# A nanobody against a DUF488 family protein from Methanobacterium

The target was a DUF488 family protein from Methanobacterium; the binder was a nanobody.

Target sequence: MSYLMIKIKHVAQIPEKEDGFRILVDRPWPPQLSADSIKIDCWYKDLAPTKDLDIWFSKNRQKENEFKEKYHQELKNKKKLIDQIKFLERVKKTLTLIYISDEEINTIHYLKDFLDAKSRIIRKAPGRVHGS

Starting binder sequence: QVQLVESGGGLVQAGGSLRLSCAASGLTFSDYSMGWFRQAPGKEREFVAAIYDDGDTLYADSVKGRFTISRDNSKNTQYLQMNSLKPEDTAVYYCAAREFFIFINPEGYDYWGQGTQVTVSS

Here is the predicted structure of the unmutated complex.
């Protein structure tokens, strides 16, 4: 069975060949880290929660379920960005989402949940990559 | 039809500076991340720097602190300011574009310029 796999790793975990395509989904590049040292393939910051949602959550930290719902609603409004990461998943087979701060663990899992829901009907997803 | 046109290359002594420009046409510039890659003779094209539509940047370790990428969305143009140039910086420099996010690998970019030669003499 051909699996499309989305993994999650902390930036400090050792990169492995089985990670496939490694994506940083966080905000501006931390000054102490380099692309070479953490072995990312791309930086996809616009899948992170918006600044407004981060501010809202900083004032509503106990409302984790509402944060997840608001974040998923933001992602639904980013169809072009989602389509590109789904295309990348089809081509690369395995994506690993890289996070930096432990406070981001729940957020990165909510992103994975969203992307996995989009992958459930493999036969109905684009089954063939055209061009590129 | 998308076009990326580099300019500003040339011959410079080690320690000198150059500023590269890349003018884009035929695309909605504000939807694109822009990048610079370089290729020395006999080597693979390698990542130099990239910039998001909102100005956030990423640099290769070999150029960090010496090179500055920037963009002017009103002119559909990106720039690479290269300071403290070294003979190792000698290469053809290529402008590249892709929608939305930054790739480190050249195969992630959809559009490329023709390249501009930078030669740094010792």
């Amino acid at each position: 069975m051909s699996y499309l796999m989305i993994k999650i790793k902390h930036v400090a975990q050792i990169p492995e060949k089985e990670d496939g395509f490694r994506i940083l989904v966080d905000r501006p590049w931390p000054p102490q880290l380099s692309a070479d040292s953490i072995k990312i393939d791309c930086w996809y910051k616009d899948l992170a929660p918006t600044k407004d949602l981060d501010i809202w959550f900083s004032k509503n930290r106990q409302k984790e379920n509402e944060f997840k719902e608001k974040y998923h609603q933001e992602l639904k409004n980013k169809k072009k960005l989602i389509d590109q990461i789904k295309f990348l998943e089809r081509v690369k087979k395995t994506l690993t989402l890289i996070y930096i701060s432990d406070e981001e663990i729940n957020t990165i899992h909510y992103l994975k949940d969203f992307l996995d829901a989009k992958s459930r009907i493999i036969r109905k997803a684009p089954g063939r990559v055209h061009g590129s | 039809q998308v076009q990326l046109v580099e300019s500003g290359g040339g011959l410079v002594q080690a320690g000198g500076s150059l500023r590269l420009s890349c003018a884009a046409s035929g695309l909605t510039f504000s939807d694109y991340s822009m990048g610079w890659f370089r290729q020395a003779p006999g080597k693979e094209r390698e990542f130099v720097a990239a910039i998001y539509d909102d100005g956030d940047t990423l640099y290769a370790d070999s150029v960090k602190g010496r090179f500055t990428i920037s963009r002017d969305n009103s002119k559909n143009t990106q720039y690479l300011q290269m300071n403290s140039l070294k003979p190792e910086d000698t290469a053809v420099y290529y402008c590249a574009a892709r929608e939305f996010f930054i790739f480190i690998n050249p195969e992630g970019y959809d559009y490329w310029g023709q390249g501009t030669q930078v030669t740094v003499s010792s």

No binding was measured: the structures and the effects described here are all output from a structure prediction model. Residues are numbered sequentially along each chain.

1. The first candidate carried a single mutation, Y52E, in CDR2. In the prediction, this variant engaged the target far less strongly than the working design, which was therefore kept. Y52 had lain against W43, in a target loop, and K45, at the start of a helix, and its side chain had hydrogen-bonded to the backbone of both. With E52 the model found no placement it could trust, so no new contacts can be described. A likely reason is that glutamate has no aromatic ring to set against W43.

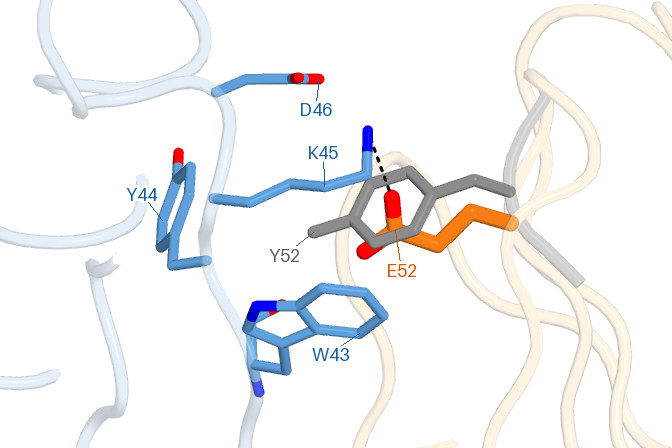
Close-up of Y52E beside target residues W43, Y44, K45 and D46, with the old side chain in gray, the new one in orange and the target in blue. Dashes in these pictures mark polar contacts in a single prediction; a bond that most other predictions lack is treated as absent in the text.

2. The next candidate changed T57, also in CDR2, to valine: T57V. It seemed from the prediction that this variant bound the target about as strongly as the working design, and the mutation was not carried forward. T57 had only grazed the target's W43. V57 kept that light touch and added another to P31, in a target loop. Valine is close to threonine in size but lacks its hydroxyl, and the even result suggests that this hydroxyl was doing little for binding.

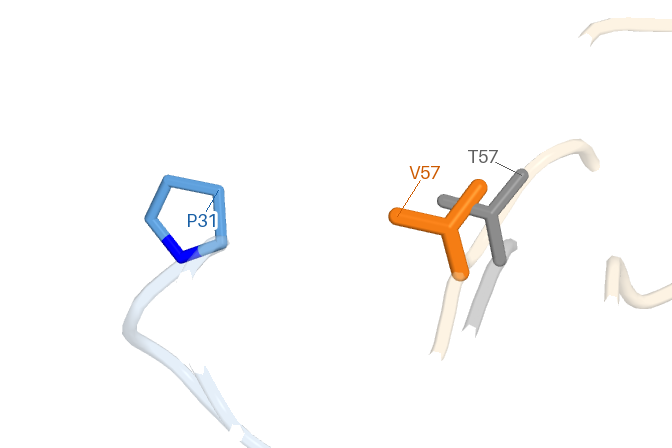
Close-up of T57V beside target residue P31.

3. The same position then received a longer, more flexible side chain, T57M. Should this mutation be adopted, the model predicted, the target would be held about equally tightly; the working design again stayed as it was. M57 brushed W43 much as T57 had, and its extra length produced no firm new contact. The likeliest reading is that a side chain making so little contact has little influence on binding, whether it is polar or greasy.

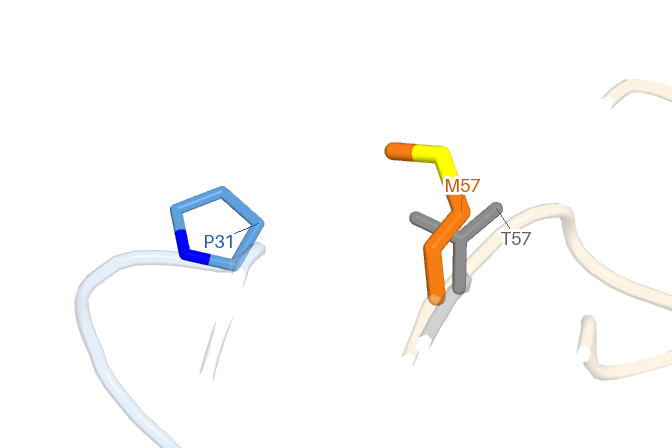
Close-up of T57M beside target residue P31.

4. This candidate combined T57L, L58V and Y59T in CDR2 with F100Y in CDR3. With all four applied to the binder, binding was predicted to go up, and the combination became the working design. L57 lightly touched W29 and W43 of the target, V58 kept the packing of L58 against the same two residues, and T59 came near S34, where Y59 had made no lasting contact. Y100 stayed against K80, L81 and Q84 on a target helix, as F100 had, and added a hydrogen bond to K80. That bond may have helped, since tyrosine keeps the ring of phenylalanine and adds a hydroxyl, but the four mutations were not separated.

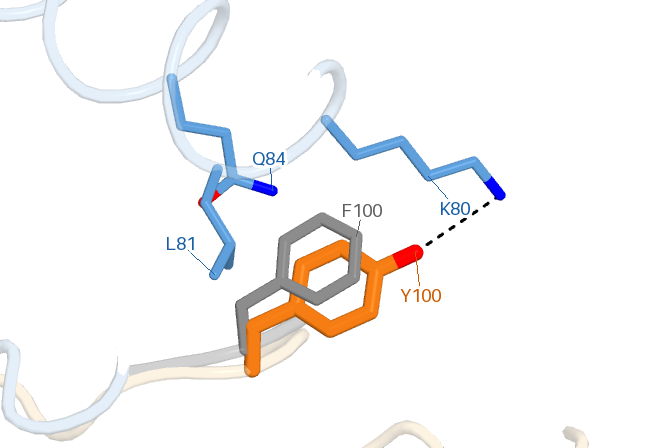
Close-up of F100Y beside target residues K80, L81 and Q84.

5. Four mutations followed on the new working design: V58Y in CDR2, and Y100E, I104R and N105R in CDR3. This variant was predicted to engage the target far less strongly than the working design, and it was dropped. V58 had packed on W29 and W43, Y100 on the K80 helix, and I104 on A35, I40 and D41, while N105 had hydrogen-bonded to D41. None of the replacements could be placed with confidence. One plausible cause is the loss of the greasy I104 to a charged arginine beside A35 and I40, although the result cannot be assigned to any one change.

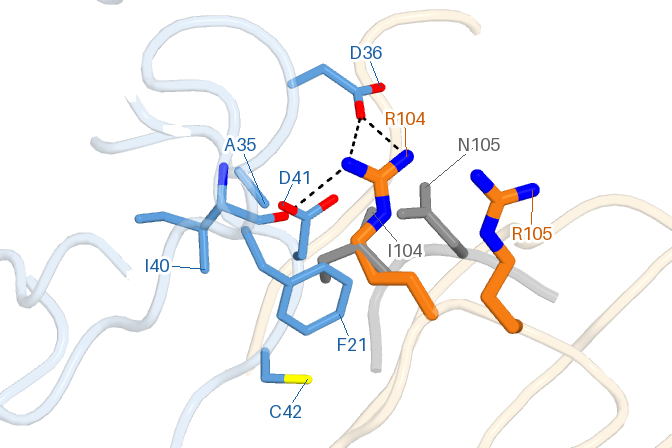
Close-up of I104R and N105R beside target residues F21, A35, D36, I40, D41 and C42.

6. The next candidate altered CDR3 alone, with R98H, I102T, N105W and E107Y. It seemed from the prediction that this variant bound the target far more weakly than the working design, which was retained. Before the change, R98 had just reached Q84, I102 had packed on W43 and bonded to it backbone to backbone, N105 had hydrogen-bonded to D41, and E107 had had no lasting contact. The model gave no dependable position for any of the new side chains. Threonine is smaller and more polar than isoleucine, so a poorer fit against W43 may have contributed, but the mutations were tested only together.

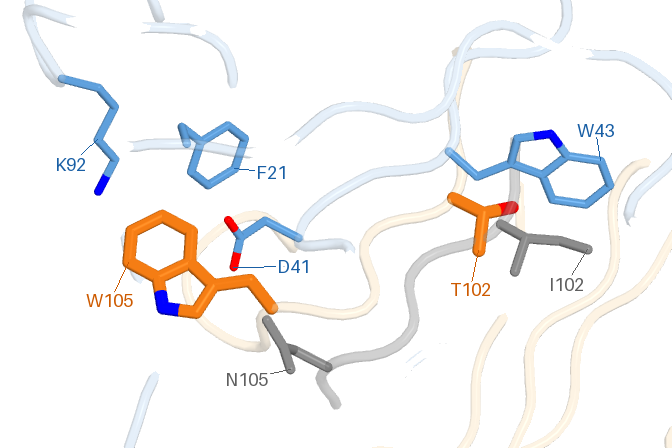
Close-up of N105W and I102T beside target residues F21, D41, W43 and K92.

7. Gentler substitutions came next: L57I and V58L in CDR2, with R98K and I102L in CDR3. Should these be adopted, the model predicted, the target would be held more weakly, and the working design was left unchanged. I57 still touched W43 but no longer W29. L58 packed on W29 and A35 rather than on W29 and W43, and K98 lost the slight contact with Q84. L102 kept both its packing and its backbone bond at W43. Elsewhere, binder residue K64 lost its hydrogen bond to the backbone of P31, and I104 its packing on D41. These scattered losses may account for the decline, even though the new side chains were chemically similar to the old.

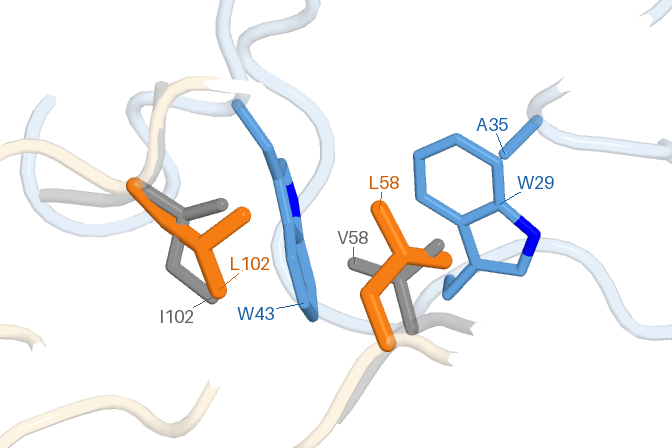
Close-up of V58L and I102L beside target residues W29, A35 and W43.

8. This candidate joined D54W in CDR2 to F101I, F103R and N105K in CDR3. With these applied to the binder, binding was predicted to go down steeply, and none was kept. D54 had formed a salt bridge with K45. F101 had packed on C42, Y44, Q84 and L88, F103 on F21, C42 and L88, and N105 had hydrogen-bonded to D41. No trustworthy arrangement emerged for the replacements. Placing a charged arginine where F103 had met largely greasy surroundings is a probable difficulty, but the loss of D54's negative charge came in the same step.

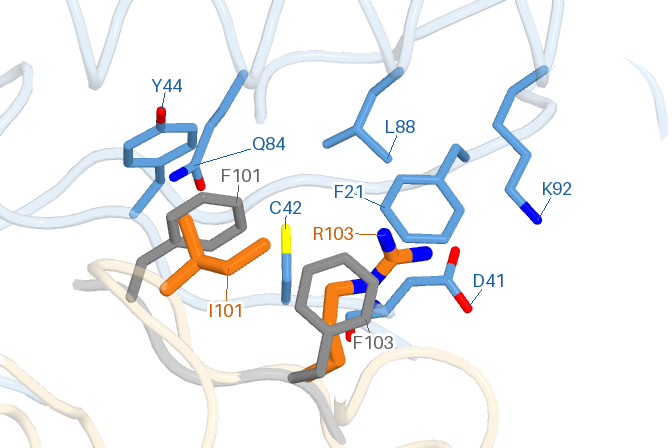
Close-up of F101I and F103R, laid onto the earlier design's pose, beside target residues F21, D41, C42, Y44, Q84, L88 and K92.

9. L57K in CDR2 was then combined with E99D, I102V and F103Y in CDR3. In the prediction, this variant engaged the target less strongly than the working design, so the latter was kept. The contacts do not readily explain the result. K57 touched W29 and W43 as lightly as L57 had, D99 moved from the edge of Q84 to that of K80, and V102 held on to W43. Y103 kept F21 and C42, lost L88, and gained packing and a hydrogen bond at Y44. K64 also gained a hydrogen bond to the backbone of L33, and N105 packed on D41. Perhaps the more polar tyrosine suited the greasy surroundings of F103 less well.

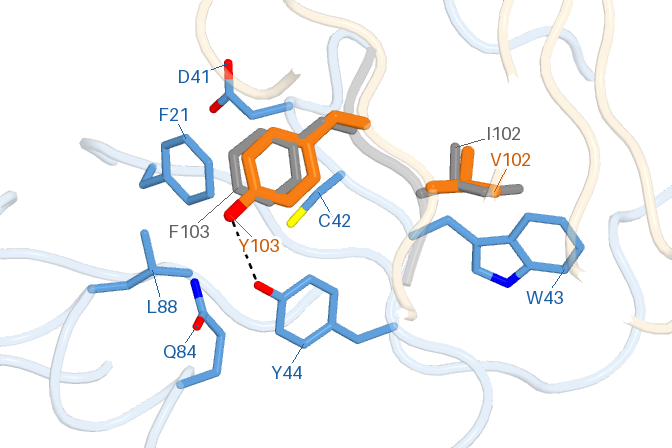
Close-up of F103Y and I102V beside target residues F21, D41, C42, W43, Y44, Q84 and L88.

10. Position 52 was revisited on its own with Y52W. It seemed from the prediction that this variant bound the target far less strongly than the working design, which stayed in place. Y52 had packed on W43 and K45 while its side chain hydrogen-bonded to their backbone. W52 received no reliable placement. Tryptophan is aromatic too, but it is bulkier and has no hydroxyl, so a ring alone was probably not enough at this spot.

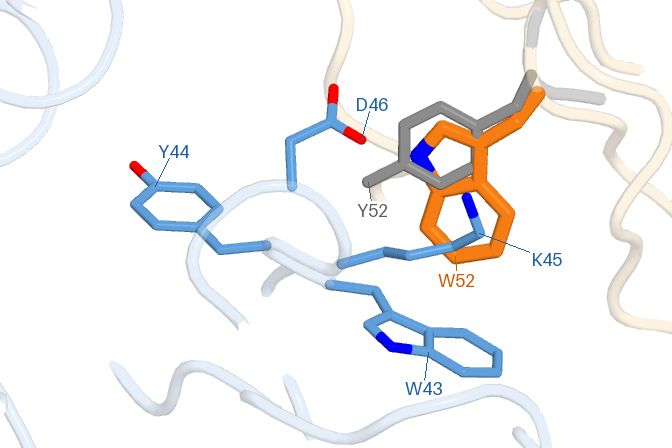
Close-up of Y52W beside target residues W43, Y44, K45 and D46.

11. The next candidate carried D54R in CDR2 and E99K, I102V and F103R in CDR3. Should these be adopted, the model predicted, the target would be held far more weakly, and the working design went on unaltered. D54 had paired with K45, E99 had lightly touched Q84, I102 had sat on W43, and F103 had packed among F21, C42 and L88. None of the four new residues was placed with confidence. Arginine at position 54 would bring a positive charge towards the positive K45, a likely source of repulsion, though its share of the loss is unknown.

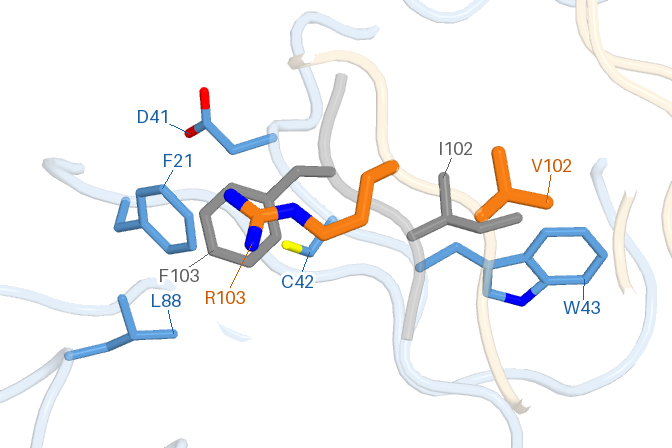
Close-up of F103R and I102V beside target residues F21, D41, C42, W43 and L88.

12. Here Y52L, D54L and L57T in CDR2 were joined by I102M in CDR3. With all four applied to the binder, binding was predicted to go down sharply, and the working design was retained. This time the new contacts could be seen. L52 packed on W43 and Y44 but made no hydrogen bond, L54 lay against Y44 and D46 without the salt bridge to K45, and T57 lost its light touches. M102 kept its backbone bond to W43 and also packed on W29. D53 gained contact with Y44 and R98 a hydrogen bond to Q84, while D61 lost its packing on S34. Greasy leucines probably could not replace the polar and charged bonds of Y52 and D54.

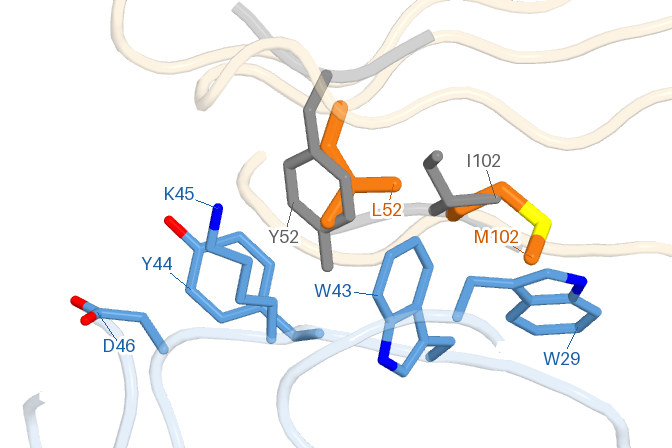
Close-up of Y52L and I102M beside target residues W29, W43, Y44, K45 and D46.

13. A single CDR3 mutation, N105P, came next. In the prediction, this variant engaged the target more strongly than the working design, and it became the new one. N105 had hydrogen-bonded to D41; P105 gave up that bond and packed on D41 and F21, the latter in a target strand. Around it, F47 gained packing on A35, D56 on P31, and L57 a backbone-to-backbone bond with P31. In exchange, V58 left W29, D61 left S34, and K64 lost its bond to P31. Proline's nonpolar ring probably suits the neighbouring F21 better than asparagine's polar side chain does.

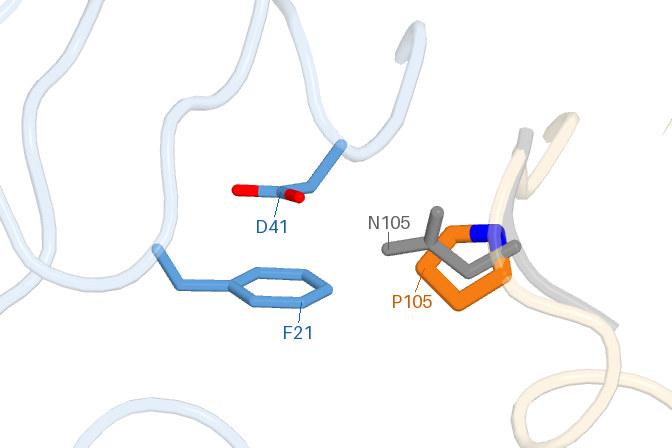
Close-up of N105P beside target residues F21 and D41.

14. The neighbouring residue was then changed by I104L. It seemed from the prediction that this variant bound the target less strongly than the working design, so I104 remained. L104 kept the packing on D41 and the backbone-to-backbone bond there, and even added packing on A35. V58 regained W29 and D61 regained S34, but F47 lost A35, and D56 and L57 lost their contacts with P31. Leucine matches isoleucine in size and polarity and differs in branching, so the shape of the side chain probably mattered here.

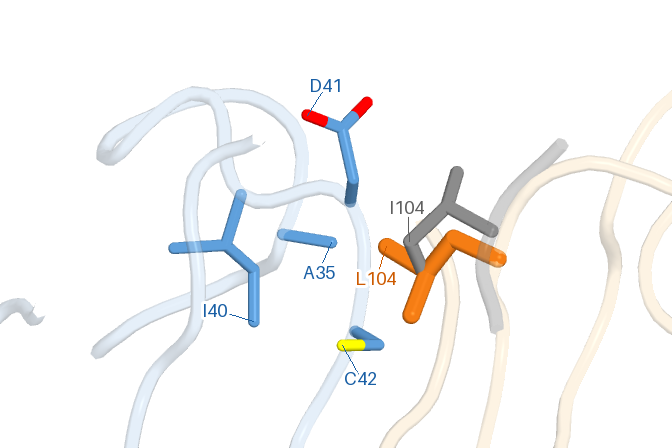
Close-up of I104L beside target residues A35, I40, D41 and C42.

15. The last candidate reduced a large CDR3 side chain to almost nothing: F101G. Should this mutation be adopted, the model predicted, the target would be held far more tightly, and it was carried forward. F101 had packed on C42, Y44 and Q84, whereas G101 only skimmed W43 and Y44. Nearby, E99 gained a salt bridge with K80 and a hydrogen bond from its own backbone to Q84, and F103 gained packing on Y44. D61 lost a backbone bond to D36, and I102 its packing on W43. Removing the bulky ring may have let the neighbouring residues settle better, although the contacts alone do not fully explain so large a gain.

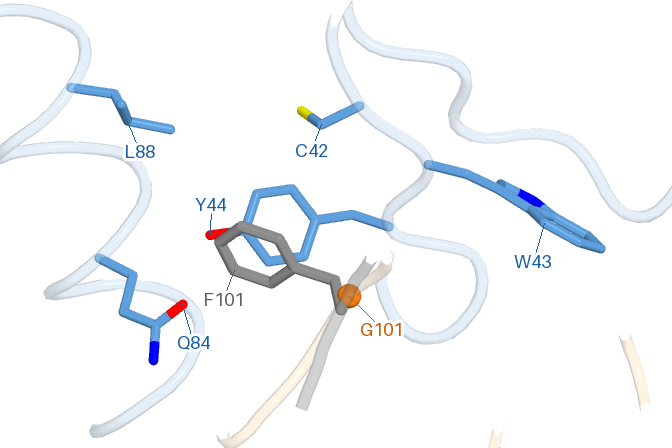
Close-up of F101G beside target residues C42, W43, Y44, Q84 and L88.

The best design overall was this last one, predicted to bind far more strongly than the starting nanobody. It carried T57L, L58V, Y59T, F100Y, F101G and N105P.

Final binder sequence: QVQLVESGGGLVQAGGSLRLSCAASGLTFSDYSMGWFRQAPGKEREFVAAIYDDGDLVTADSVKGRFTISRDNSKNTQYLQMNSLKPEDTAVYYCAAREYGIFIPPEGYDYWGQGTQVTVSS

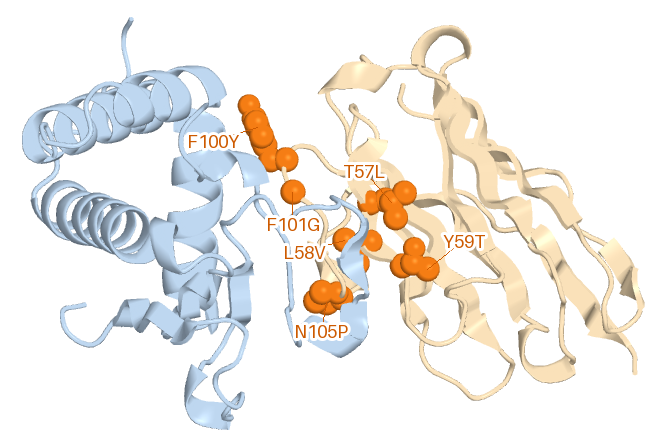
The whole final complex, with the target in pale blue, the binder in pale orange and the side chains that differ from the start shown as orange spheres.

## What this target wants from a binder

The predictions favor a tyrosine at position 52, set against W43 and K45 of the target. Glutamate and tryptophan each failed there alone, and leucine failed in company, so both the ring and the hydroxyl appear to count. Position 54 favors an acid to pair with K45; tryptophan, arginine and leucine all appeared in much weaker candidates, though never alone. Position 57 is tolerant, at least of small uncharged changes.

In CDR3, an aromatic residue at 100 suits the K80, L81 and Q84 helix, and tyrosine came in with a favorable group. Glycine is strongly favored at 101. Phenylalanine is the safest choice at 103, facing F21, C42 and L88: arginine there accompanied two severe losses, and tyrosine a milder one. At 102, isoleucine remains the best supported, since none of its replacements came with a gain. Isoleucine at 104 and proline at 105 are each backed by a single-mutation comparison. An acid at 99 can pair with K80.

What to avoid, on these predictions, is losing the tyrosine at 52 and, less certainly, removing the negative charge at 54 or putting positive charge among the greasy contacts of CDR3.